Editing a nanobody against Salmolysin

The most distinctive residue at this site on Salmolysin was a phenylalanine near the start of a helix crowded with charged side chains. No binding was measured: all structures and outcomes here were computed predictions.

Target sequence: MDSGAYLASQLAKGFARSLQQRAARLGFSPGQFPVLLELWAEDGLTQKQLLARVDIEQATMANTLARMARDGLIDRRPHPSDKRAQLIFLTDKAKGMEDDAIEAAREADLALFQGFKSFERELTLEYIRRLLDNAKKL

Starting nanobody: QVQLVESGGGLVQPGGRLRLSCAASGFKLSKYSMQWYRQSPGTERELVAAIEAGEFEADYGDSVKGRFTISRDNAKTTVYLEMNSLKPEDTATYYCSASRIYYRYWGRGTQVTVSS

The two are predicted to dock like this:
Amino acid sequence: MDSGAYLASQLAKGFARSLQQRAARLGFSPGQFPVLLELWAEDGLTQKQLLARVDIEQATMANTLARMARDGLIDRRPHPSDKRAQLIFLTDKAKGMEDDAIEAAREADLALFQGFKSFERELTLEYIRRLLDNAKKL
Amino acid sequence: QVQLVESGGGLVQPGGRLRLSCAASGFKLSKYSMQWYRQSPGTERELVAAIEAGEFEADYGDSVKGRFTISRDNAKTTVYLEMNSLKPEDTATYYCSASRIYYRYWGRGTQVTVSS
């Protein structure tokens, strides 16, 4: 099986497995990483604000946030002007892990590019971005 | 706030040389992979040169290998492209790019024109 769809699917599994191996040591899962990225950029967001920024289903976001709270990565606080909303803040644990987590994610990507020169890796990513741009037009 | 500002472009005769600079602010340069791309009207952008985060070695597209050199100065937060033996085919807008997992930033570009 040598189709773009099949190869892309298998590649996505490989990247996920690579990140899982590194993320576990730091105390987060790959599914939590997009949420951590948004909160490291801007803390104190609502679930609605996170949904607008992270392309996942509402139920998946709710489950992810619940697990992040159990893992000690976030706290929820009452919204000052909306009783139905809560603000999501990083804990000190999650704030302290940003540099290590981003480096782990970089290493996870590079593990799949073993044997590639820098230019070859960047070009591969550029071609993937072109495919993704085409996919958005469908 | 991340910013990339290119400079050093201009008009040069074939066989000439230019040095492009990409001044970076808002991030620690050593943590980002850096690239130069170029684009002529009506074409896809072309990757010209790349250097990985924390690495000293760079790599180049075949059309510029041996003539162009990418480098970084982390203390000055600046990336350079030394361009030698310039050809009319090198005429393009040159863009600096910075990347780190989930982050990519682009400069606005600087024009290089190689014409007799």

Numbering is sequential along each chain. The phenylalanine was target F119, initially covered by binder L47 and D59. Every edit was on the binder, and each variant was compared with the working design, meaning the best so far.

1. K31R, E52N and R104Y changed one residue in each CDR. The originals formed salt bridges with target D99, R121 and E122, respectively. The edits made no real difference to predicted binding and were dropped. Binder R31 kept its bridge, N52 lay against target S118 and Y104 against target R129, suggesting that the two lost bridges were replaceable.

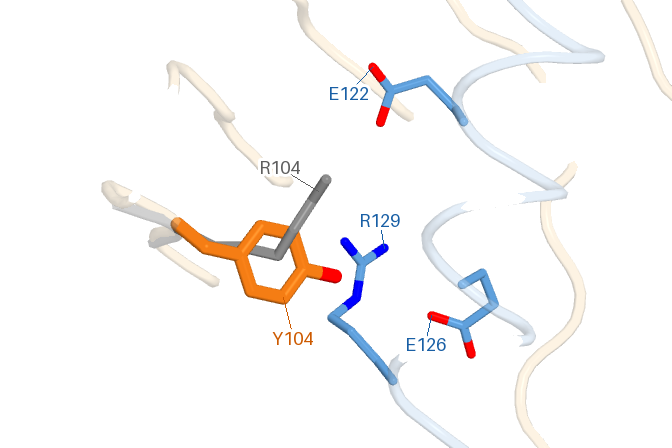
R104Y beside target E122, E126 and R129, with the old side chain gray, the new one orange and target residues blue. Throughout, dashed lines are the polar contacts of just the one model drawn; the text counts only contacts that most of the models share.

2. R100F and I101F altered CDR3, where both old residues touched target I102 and the isoleucine also reached A105 and R106. Given these edits, the binder was expected to bind better, and both were kept. Both rings reached target L37, binder F101 added target F33, and binder Y103 gained a hydrogen bond to target E38. The aromatic pair probably covered this hydrophobic patch more fully.

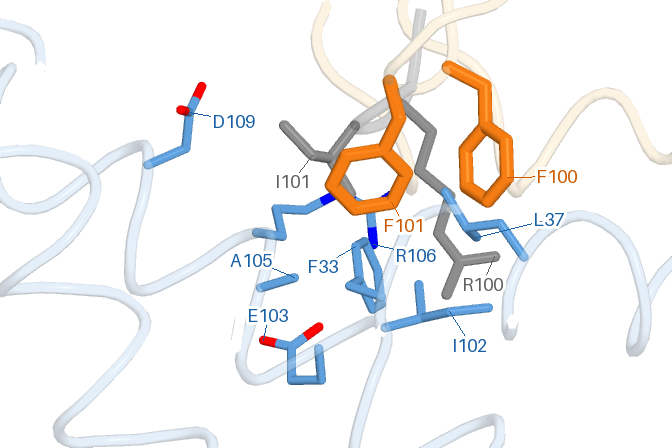
I101F and R100F among target F33, L37, I102, A105 and R106.

3. K31R, G54Y and Y102H came next. Binder K31 now paired with target E98 and made a backbone hydrogen bond to R106; G54 in CDR2 had no steady partner; Y102 touched target P34 and L37. The variant was predicted to associate more readily and became the working design. The arginine bridged both target E98 and D99, the new tyrosine hydrogen-bonded to target E103 and R106, and the histidine to target E38. Any of these polar links could have helped.

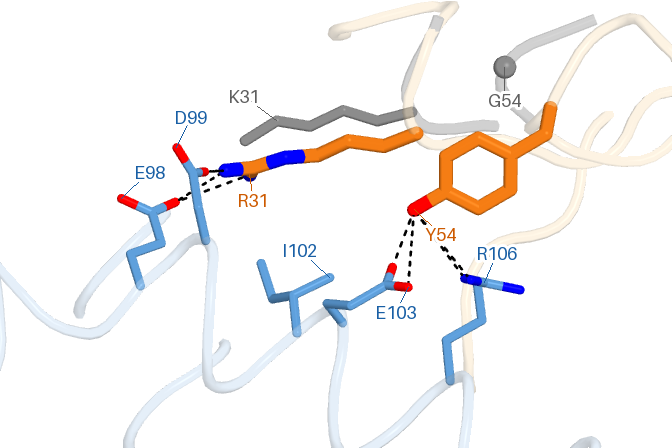
K31R and G54Y near target E98, D99, E103 and R106.

4. R31T, S99Y and R104Q replaced the arginine at target E98 and D99, a serine grazing target E122 and R129, and the arginine bridging target E122 and E126. Predicted binding suffered badly, and the edits were discarded. No reliable pose emerged, so contacts could not explain the result. Lost charge pairing or crowding by tyrosine remained guesses.

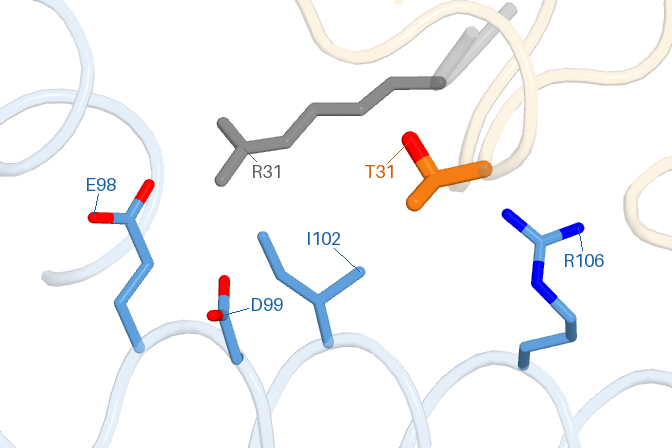
R31T with target E98, D99, I102 and R106.

5. S33N, S99T and Y103F changed two serines, one skimming target R121 and the other E122 and R129, and the tyrosine bonded to target E38. These edits made modelled binding better and were carried forward. Binder N33 and T99 stayed peripheral, while F103 rested on target L37 and E38, and binder H102 reached target P34. Better CDR3 packing may have outweighed the lost hydrogen bond.

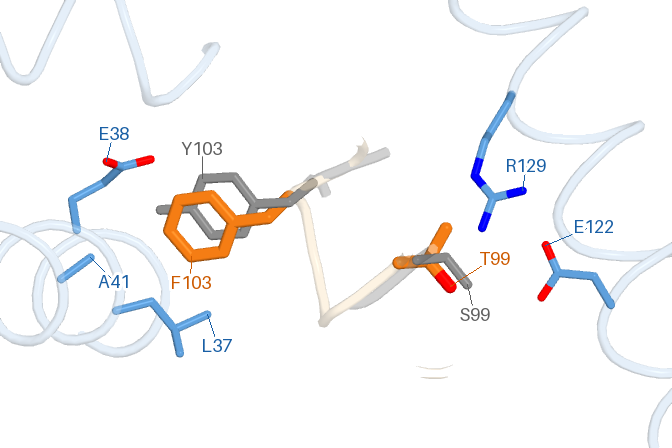
Y103F and S99T with target L37, E38, E122 and R129.

6. D59M and R104Y removed two charges. Binder D59 lay along target K117 to F119 and hydrogen-bonded to the F119 backbone, while binder R104 bridged target E126 beside R129. With these edits, the binder was expected to bind about as before, so neither was kept. Methionine met target S118, F119 and E122, and tyrosine lay on R129. Packing and reduced charge repulsion perhaps offset the lost polar bonds.

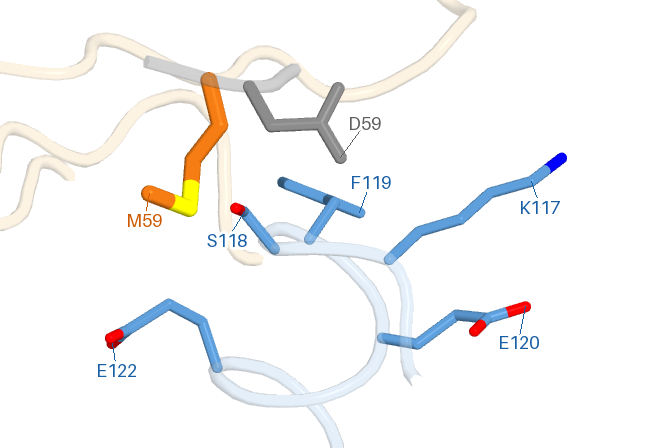
D59M beside target K117, S118, F119 and E122.

7. N33F and E57D changed residues that only brushed target R121 and S118, respectively. This variant was predicted to associate less readily and was set aside. The new ring met target L110 and R121, and the aspartate made a backbone hydrogen bond to target S118, which binder D59 stopped touching. These contacts did not clearly explain the decline.

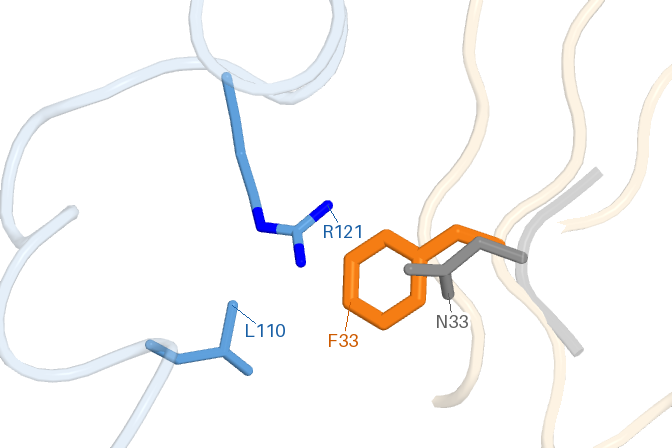
N33F beside target L110 and R121.

8. R31K, E52D and H102A shortened three side chains. The arginine had bridged target E98 and D99, the glutamate bonded to target S118, and the histidine engaged target P34, L37 and E38. Computed binding suffered, and the working design stood. Lysine held only target E98, aspartate paired with target R121, and alanine scarcely reached target L37. Losing the second bridge and the histidine's hydrogen bond and packing plausibly outweighed the new pairing.

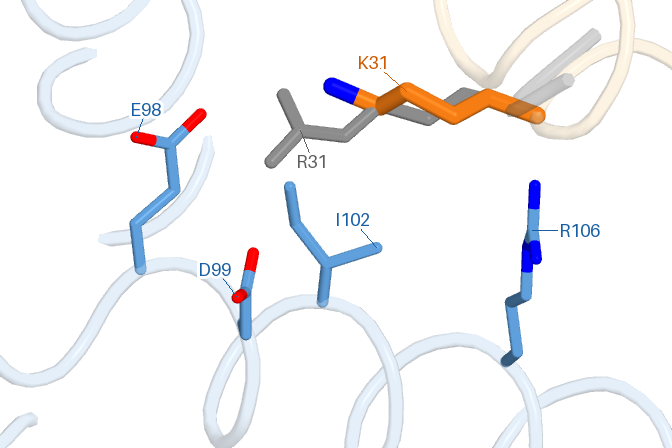
R31K near target E98 and D99.

9. Q35N, E57Y and D59V replaced the glutamine hydrogen-bonded to target E122, a glutamate grazing target S118, and the aspartate bonded to the target F119 backbone. The edits made predicted binding far worse and were rejected. Asparagine hardly reached target E122, tyrosine lay on S118, and valine on F119 and E122. Binder L47 also lost packing. The missing hydrogen bonds probably mattered, though variant 6 had tolerated replacing D59.

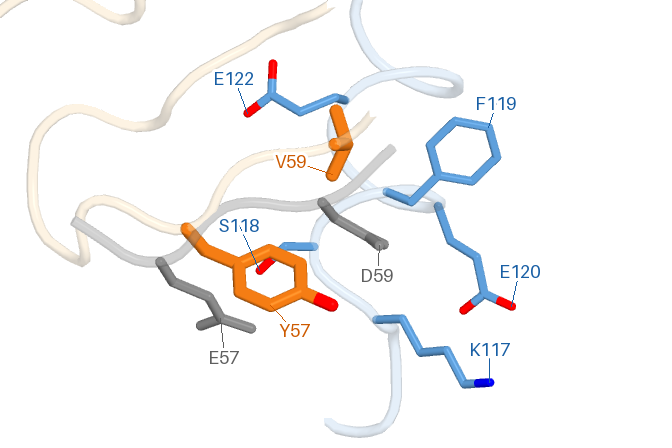
D59V and E57Y along target S118, F119 and E122.

10. A50M and E52D altered CDR2, where alanine touched target E122 and glutamate hydrogen-bonded to target S118. Given this pair, the binder was expected to bind better, and both edits stayed. Methionine spread across target S118, F119 and E122, while aspartate only skimmed R121. The long, flexible methionine probably filled spare room, although it was never tested alone.

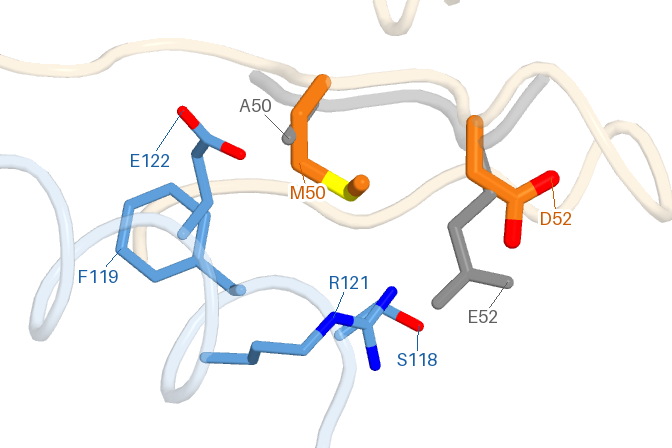
A50M and E52D with target S118, F119, R121 and E122.

11. F100L and F103W resized two CDR3 residues, the first touching target L37 and I102, the second L37 and E38. The variant was predicted to associate less readily and was dropped. Leucine merely grazed target R106; tryptophan added target A41, but neighbouring binder H102 lost packing. Leucine may have been too small, or tryptophan too bulky.

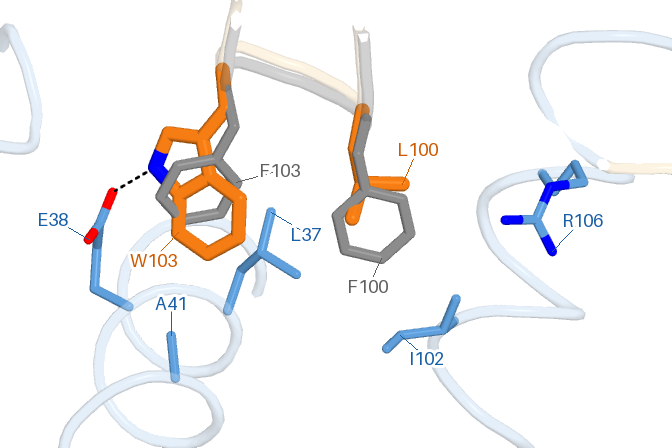
F103W and F100L near target L37, E38, A41 and I102.

12. Q35N, T99I and F101K changed the glutamine bonded to target E122, a peripheral threonine near target E122 and R129, and the ring on target F33, L37, I102 and A105. Modelled binding suffered severely, so none was kept. The pose shifted, lysine paired with target E98, and binder R31 lost both bridges. Asparagine touched target E122 without bonding, and isoleucine stayed peripheral. A charge probably suited the hydrophobic patch poorly.

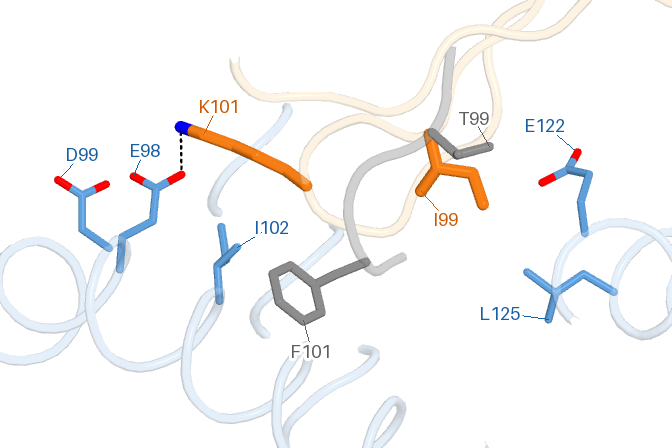
F101K and T99I with target E98, I102, E122 and L125, the old binder overlaid on the new pose.

13. R31N, D59V and R104W replaced the partners of target E98 and D99, the F119 backbone, and E126, respectively. These edits made predicted binding much worse and were discarded. In a shifted pose, asparagine and valine made only glancing contact, tryptophan met target D133, and binder Q35 and R45 lost their links to target E122 and E126. Removing several polar anchors together probably unseated the binder.

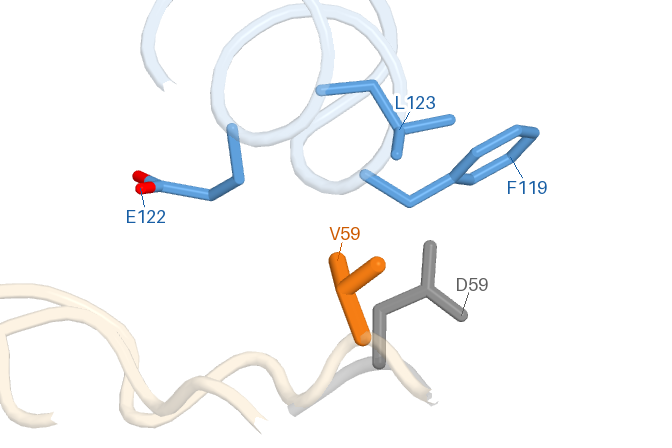
D59V with target F119, E122 and L123, the old binder overlaid on the new pose.

14. R31K, Y54A and F103I trimmed the arginine bridging target E98 and D99, the tyrosine on target R106, and the ring on target L37 and E38. So edited, the binder was expected to bind worse, and the working design stood. Lysine again held only target E98, alanine had no stable partner, and isoleucine just brushed target E38. Each loss could have contributed.

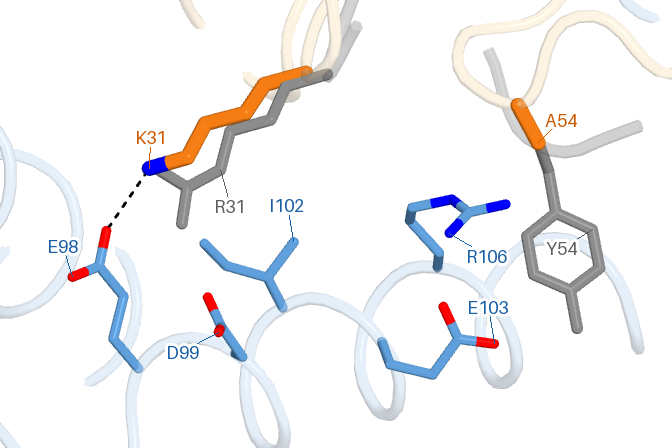
R31K and Y54A near target E98, D99 and R106.

15. D52R, T99S and F101M changed residues lightly touching target R121 and target E122 and R129, respectively, plus the ring in the hydrophobic patch. The variant was predicted to associate far less readily and was rejected. Arginine bonded to target S118 but approached positively charged target R106, serine lost contact, and methionine kept the ring's partners. Repulsion or poorer packing without the ring may have been responsible.

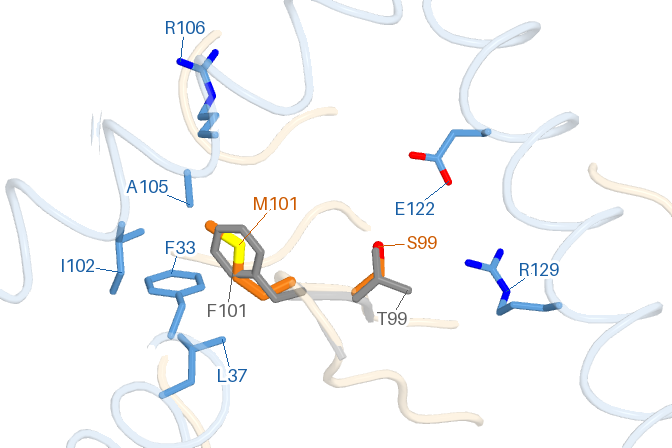
F101M and T99S with target F33, L37, I102, A105 and E122.

The best design was variant 10, predicted to bind far better than the start. It carried K31R, S33N, A50M, E52D, G54Y, S99T, R100F, I101F, Y102H and Y103F.

Final sequence: QVQLVESGGGLVQPGGRLRLSCAASGFKLSRYNMQWYRQSPGTERELVAMIDAYEFEADYGDSVKGRFTISRDNAKTTVYLEMNSLKPEDTATYYCSATFFHFRYWGRGTQVTVSS

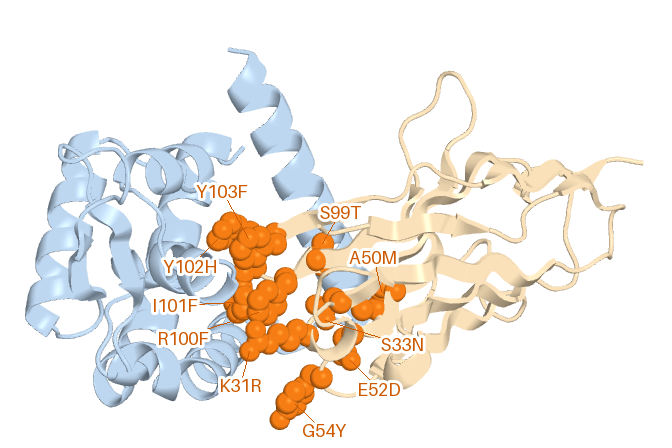
The whole final complex, with the target pale blue, the binder pale orange and side chains differing from the start as orange spheres.

Because edits came in groups, single-position preferences remained inferences. The predictions favored phenylalanines at binder 100, 101 and 103 over the patch around target F33, L37 and I102, with binder H102 hydrogen-bonding to target E38. They also favored arginine at binder 31 to span target E98 and D99, tyrosine at 54 against target R106, and methionine at 50 beside target F119. Along that helix, binder Q35, Y37 and D59 supplied hydrogen bonds, L47 supplied packing, and R45 and R104 paired with target E126, although tyrosine was tolerated at binder 104.

The predictions disfavored variants that shortened binder R31 or Q35, removed the CDR3 rings, or placed valine at 59, lysine at 101 or arginine at 52. Overall, they favored aromatic cover for the hydrophobic patch, flanked by polar side chains long enough to reach the target's acidic residues.